User: The target is a bacterial polymerase beta nucleotidyltransferase domain-containing protein, possibly just one domain of it.

Target sequence: MIDFKKITGKIIDLLRNQNLYRVFVFGSYAHGKAHDESDVDLLVILDKKGISSNYREILENKKTVSVHLRELRKTVPADLLVYTRDEWTALKNSGSSFIRQIEKEGIRLI

Starting nanobody, numbered sequentially along the chain: EVQLQESGGGLVQAGGSLRLSCAASGSTDGLYQMGWYRQAPGKQREVVAVITDKGRAAYVDSVKGRFTISRDNAKNTVYLQMNSLKPEDTAVYYCNVRFRTDDGEEEWGKGTLVTVSS

Model: Every structure and binding outcome here is predicted from a model of the interface, not measured.

User: Would N to W at position 96 make the binder hold the target any differently from the starting design?

Model: Yes, more strongly, by prediction. In CDR3, N96 only grazes target R108, whereas tryptophan lies against it, and binder R98 joins in. A broad aromatic ring suits arginine's flat charged group, which may outweigh losing binder Y37's hydrogen bond to R108 and binder D102's salt bridge to target K104. This variant becomes the reference, the design to beat.

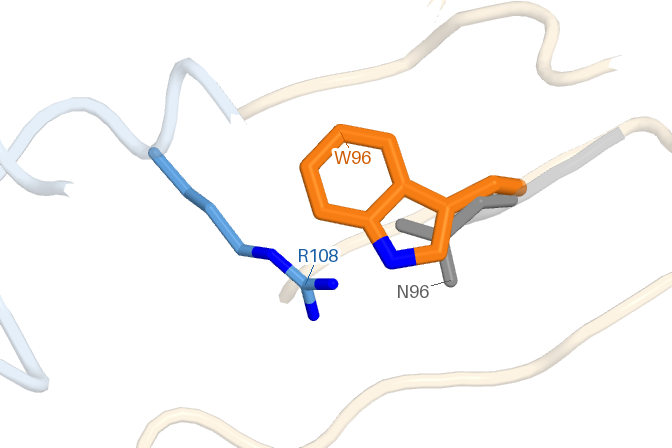
N to W at position 96 beside target R108, with the old side chain gray, the new one orange and target residues blue. The close-ups each come from a single predicted structure, whose polar contacts are dashed; the text goes by what most predictions agree on, which may be fewer bonds.

User: Should I expect E to V at position 106 to leave binding intact, or change it?

Model: Change it, for the worse, in the model. Binder E106, in CDR3, forms salt bridges with target R22 and R108. Valine is uncharged and merely brushes R108, so the lost charge pairing is the likely cost. E106 stays.

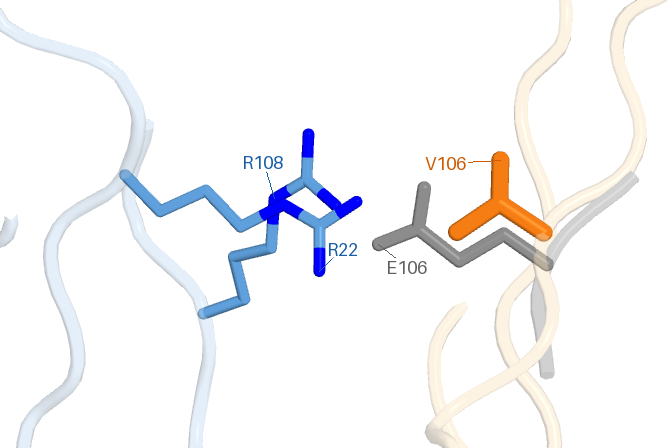
E to V at position 106, with target R22 and R108.

User: Is V to Y at position 50 likely to strengthen binding?

Model: No, it is predicted to weaken it greatly. Binder V50, in CDR2, sits at the fringe of target R108. With tyrosine, the model finds no reliable placement for the binder. Perhaps the ring lacks room, but there are no contacts to confirm that.

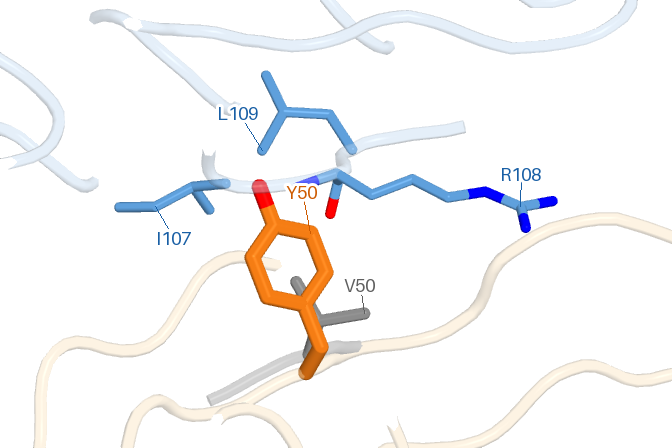
V to Y at position 50, laid onto the reference pose, with target I107, R108 and L109.

User: Is the variant with R to L at position 56 and A to I at position 57 an improvement over the reference?

Model: Yes, a predicted improvement. In CDR2, R56 rests on target F4 and hydrogen-bonds to the backbone of target Y29 and A30. Leucine gives up those bonds but nestles against both F4 and target I107, a good hydrophobic match. Isoleucine turns alanine's faint contact with target K5 into a firm one. Neither mutation can take sole credit, and both enter the reference.

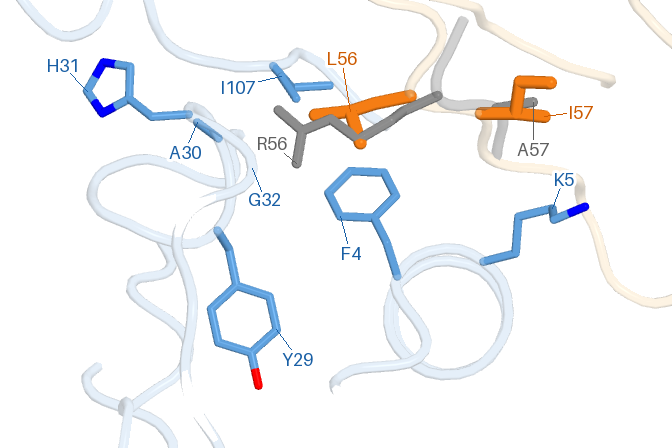
R to L at position 56 and A to I at position 57, with target F4, K5, Y29, A30 and I107.

User: Would D to A at position 102 with E to Y at position 106 make binding any different?

Model: Yes, far weaker, by prediction. In the reference, binder D102 leans on target R100 and binder E106 pairs with target R22 and R108. Without these CDR3 acids, no trustworthy complex emerges. Losing E106's charge plausibly contributes, as with valine, but the effects cannot be separated.

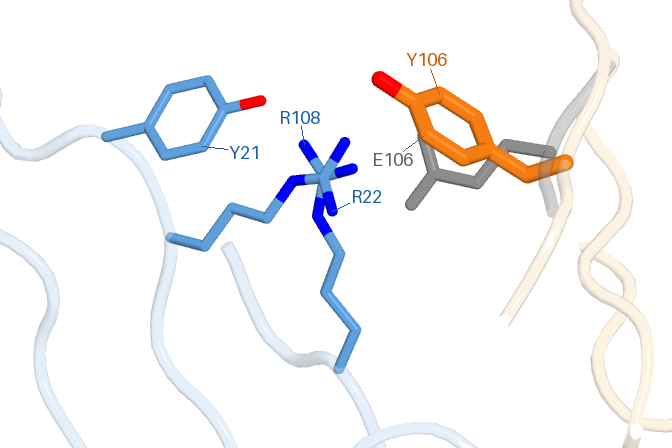
E to Y at position 106, laid onto the reference pose, with target Y21, R22 and R108.

User: Should I expect G to I at position 104 to preserve binding, or change it?

Model: Change it, much for the worse, in the model. Isoleucine presses against target E103, which this CDR3 glycine hardly reaches, and binder D102 regains its salt bridge to target K104. However, D102 leaves target R100, and binder T101 loses its backbone hydrogen bond to K104. The loop may need glycine's flexibility.

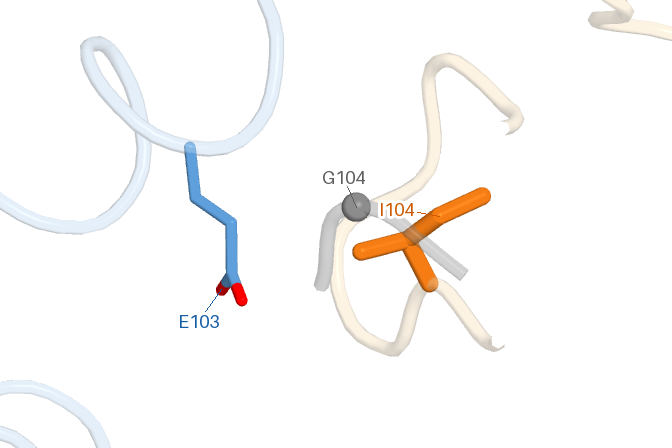
G to I at position 104, with target E103.

User: Is L to F at position 56 likely to strengthen binding?

Model: No, a large drop is predicted. Phenylalanine keeps leucine's contacts with target F4 and I107 and adds target G32, while binder Y59 comes off target K5. The rigid ring may displace CDR2, though these contacts hardly explain so large a loss.

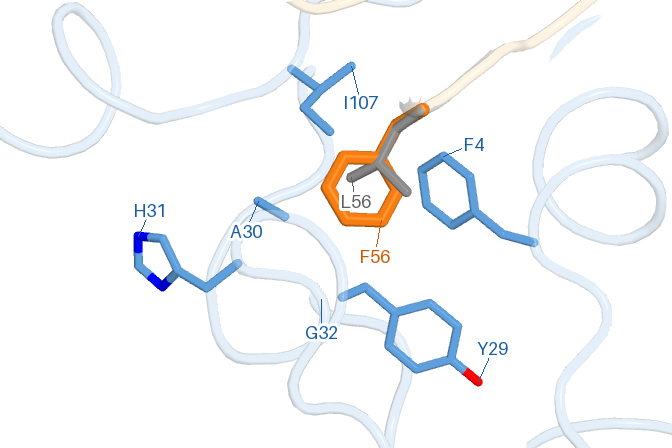
L to F at position 56, with target F4, G32 and I107.

User: Does A to G at position 58 improve on the reference?

Model: No, it's a predicted step backward. Binder A58, in CDR2, lightly touches target T8, I12 and L109. Glycine retains only the touch on T8, although binder D61 now meets target G9. Alanine's methyl group may fill a small hollow or steady the backbone.

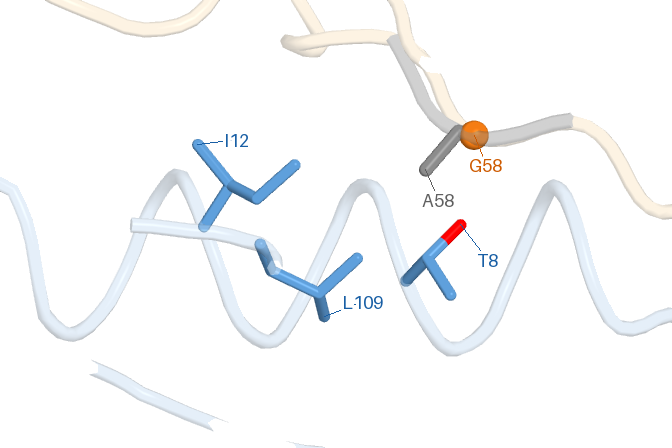
A to G at position 58, with target T8, I12 and L109.

User: Would Y to A at position 32 with T to R at position 52 alter binding?

Model: Yes, it is predicted to be far weaker. Binder Y32, in CDR1, lies against target E105 and G106 and hydrogen-bonds to their backbone, while alanine makes no lasting contact. In CDR2, arginine keeps threonine's contact with target I107 and adds a salt bridge and backbone hydrogen bond to E105. Yet binder Q33 and R98 no longer rest on target R108. The new bonds apparently cannot compensate, and either mutation could be responsible.

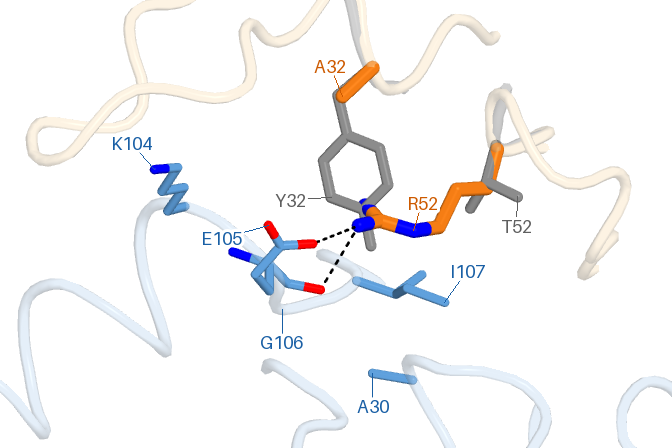
Y to A at position 32 and T to R at position 52, with target E105, G106 and I107.

User: Should I expect G to R at position 104 to leave binding intact?

Model: No, the computed change is much for the worse. Arginine finds no stable partner, and CDR3 rearranges, with binder E105 forming salt bridges to target R22 and K92. As with isoleucine, binder T101 loses its backbone bond to target K104 and binder D102 leaves target R100. The shared losses suggest that glycine preserves the loop's shape.

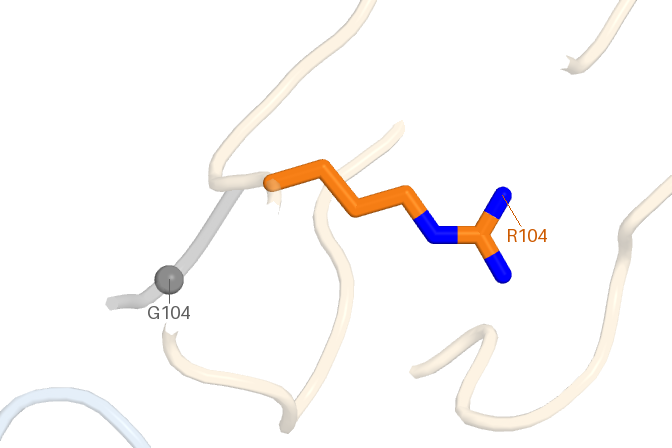
G to R at position 104, with the old binder laid onto the new pose and no target residue near enough to draw.

User: Is Y to K at position 32 with A to Y at position 58 likely to strengthen binding?

Model: No, the model expects it to weaken greatly. Lysine still touches target E105 but lacks Y32's hydrogen bonds to the target backbone. Tyrosine at 58 reaches target F4, T8, I107 and L109, while binder L56 leaves I107 and binder Q33 and R98 stop resting on target R108. New salt bridges from binder R98 and R100 to target E103 and E105, respectively, do not rescue the pair.

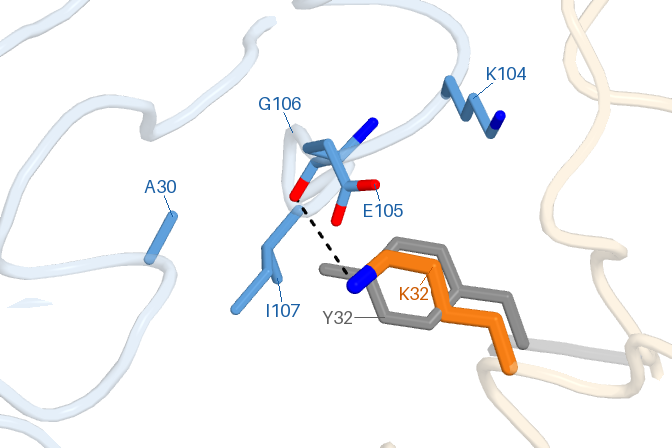
Y to K at position 32, with target E105 and G106.

User: Is A to M at position 58 an improvement over the reference?

Model: No, it's a step backward in the prediction. Methionine sits more firmly against target L109 than alanine does, but binder L56 loses target I107 and binder R100 loses target K104. Since glycine also fares worse, this spot seems to suit a side chain of about alanine's size.

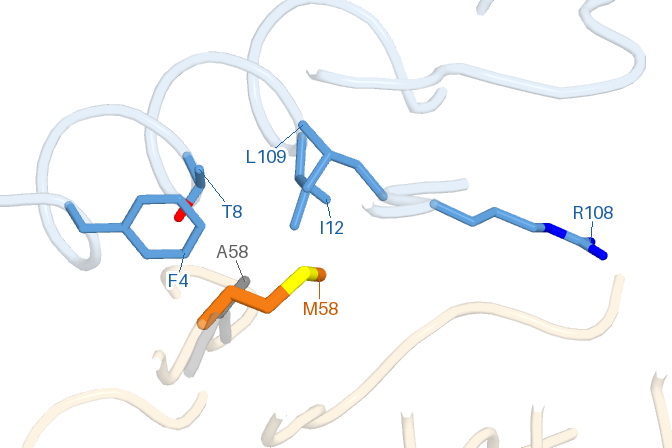
A to M at position 58, with target T8, I12 and L109.

User: Would D to Y at position 103 make the binder hold on any differently?

Model: No, predicted binding is essentially unchanged. Binder D103, in CDR3, only skims target K92 and E103, and tyrosine only skims E103. Neither seems to contribute much, so the reference keeps D103.

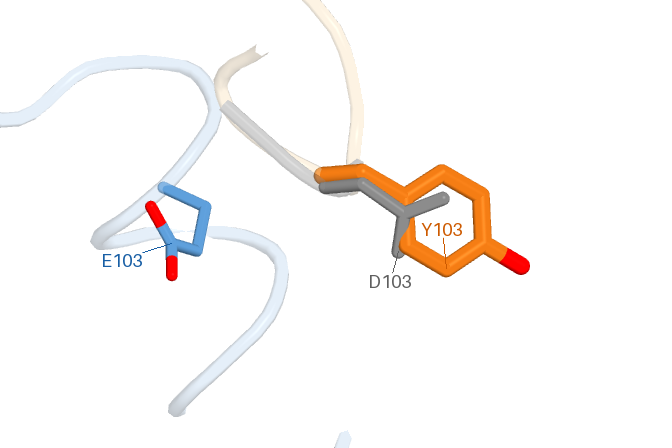
D to Y at position 103, with target E103.

User: Should I expect Y to F at position 59 with R to L at position 98 to preserve binding, or change it?

Model: Change it, much for the worse, by prediction. Binder Y59, in CDR2, rests on target K5. Binder R98, in CDR3, hydrogen-bonds to the backbone of target E103 and G106 and lies against target R108. The variant has no dependable modelled fit. Leucine's side chain cannot make those bonds, a plausible cause, though the mutation at 59 may contribute.

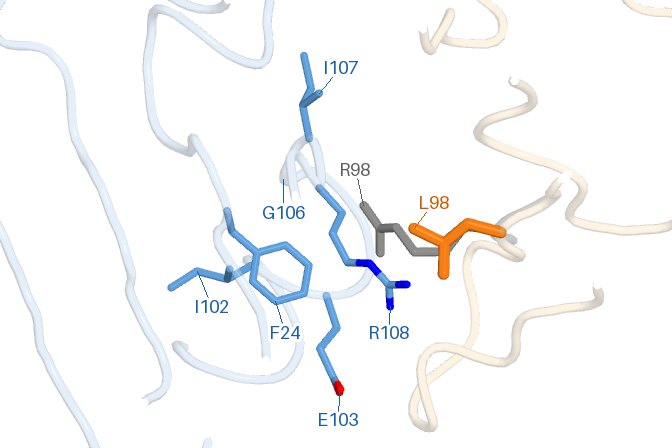
R to L at position 98, with target E103, G106 and R108.

User: Is R to Y at position 98 likely to strengthen binding?

Model: No, it probably weakens it greatly. Tyrosine keeps the bond to target E103's backbone and the contact with target R108, and adds target F24. But the bond to target G106 goes, as does binder T101's to target K104, while binder G104's backbone now bonds to target R22. Arginine's ability to bridge backbone oxygens seems hard to replace.

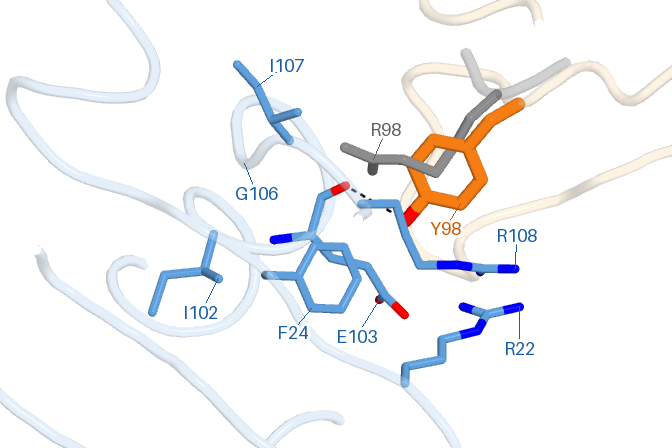
R to Y at position 98, with target F24, E103, G106 and R108.

User: Does Q to D at position 33 with R to M at position 100 improve on the reference?

Model: No, it's a large predicted step backward. Binder Q33, in CDR1, fits against target I107 and R108 and hydrogen-bonds to R108's backbone, while binder R100, in CDR3, lies along target K104. The variant's placement is too uncertain to read. Aspartate may be too short to replace glutamine, but neither mutation is isolated.

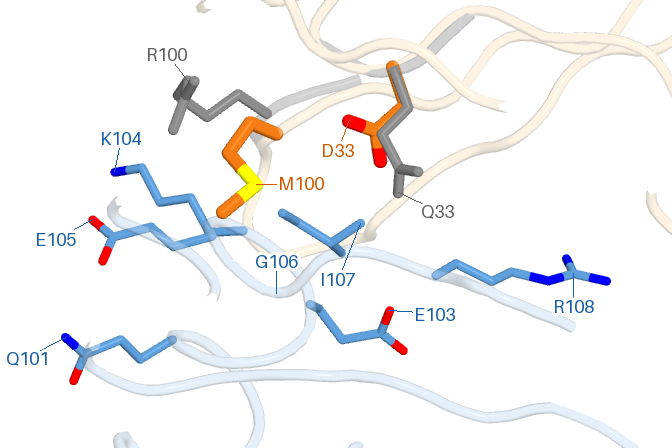
Q to D at position 33 and R to M at position 100, laid onto the reference pose, with target K104, I107 and R108.

User: Would I to T at position 57 with W to N at position 96 make any difference to binding?

Model: Yes, it is predicted to be weaker. Threonine only grazes target F4, K5 and T8, where isoleucine sits firmly on K5, and asparagine loses tryptophan's hold on target R108. This agrees with the earlier gain from W96, but leaves position 57's share unknown.

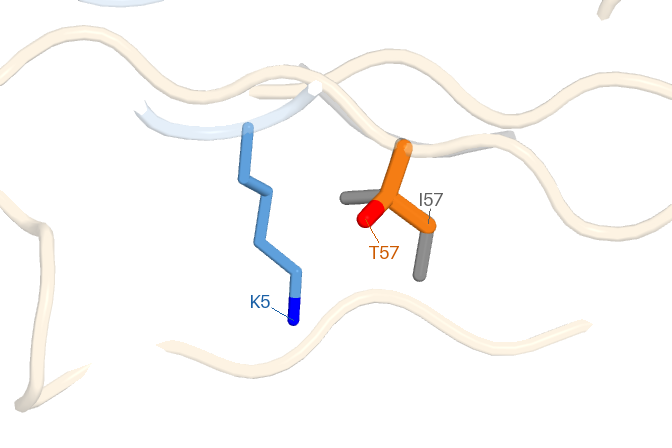
I to T at position 57, with target K5.

User: Should I expect D to F at position 103 to leave binding intact, or change it?

Model: Leave it intact, according to the model. Like tyrosine, phenylalanine loses the faint contact with target K92 and just brushes target E103. The position appears tolerant, and the reference stands.

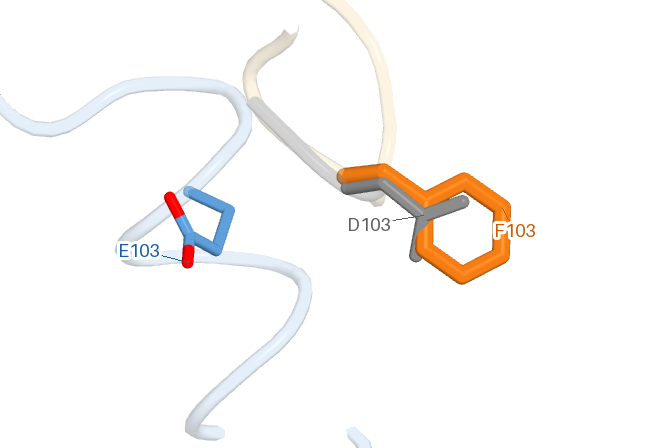
D to F at position 103, with target E103.

User: Is R to H at position 98 with R to D at position 100 likely to strengthen binding?

Model: No, the prediction is far weaker binding, with no credible arrangement of the complex. Histidine probably lacks R98's reach to the backbone of target E103 and G106, and aspartate lacks the long chain that binder R100 lays against target K104. Either loss could matter.

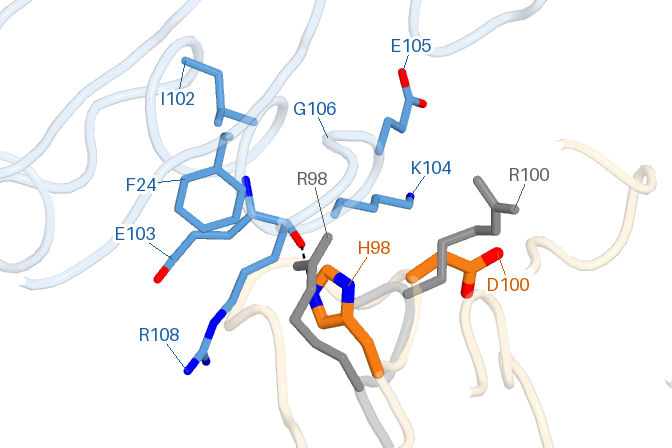
R to H at position 98 and R to D at position 100, with target E103, K104 and G106.

User: Which design comes out best, and what does this target want from a binder?

Model: The best carries N to W at position 96, R to L at position 56 and A to I at position 57. It is predicted to bind far better than the start, with a confidently modelled interface.

Final sequence: EVQLQESGGGLVQAGGSLRLSCAASGSTDGLYQMGWYRQAPGKQREVVAVITDKGLIAYVDSVKGRFTISRDNAKNTVYLQMNSLKPEDTAVYYCWVRFRTDDGEEEWGKGTLVTVSS

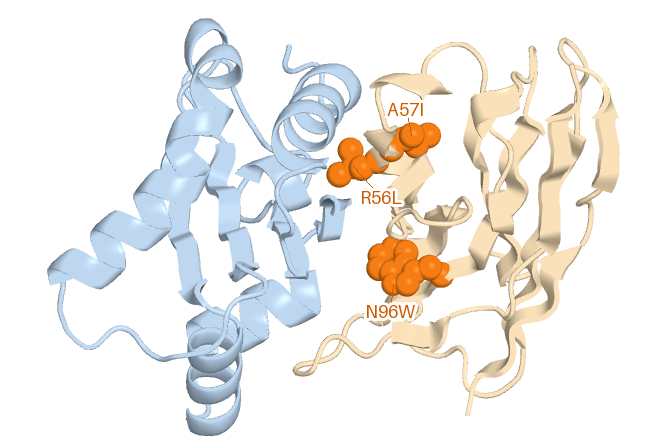
The final complex, with the target pale blue, the binder pale orange and the side chains that differ from the start as orange spheres.

The predictions favor surrounding target R108 with an aromatic ring at binder position 96, arginine at 98 and an acid at 106 that also pairs with target R22. They favor hydrogen bonds to the target backbone from E103 to R108, supplied by binder Y32, Q33, R98 and T101, although only R98 is varied alone. Near target F4, K5 and I107, they favor branched hydrophobic side chains at binder 56 and 57, with alanine at 58. The binder's framework residues E46, V47 and V60 cover target I12 and R16, but remain untested.

Binder position 103 accepts aromatic rings without predicted benefit. The predictions argue against rings at binder 50, 56 and 98, against replacing the glycine at binder 104, and against adding a local contact at the expense of its neighbors.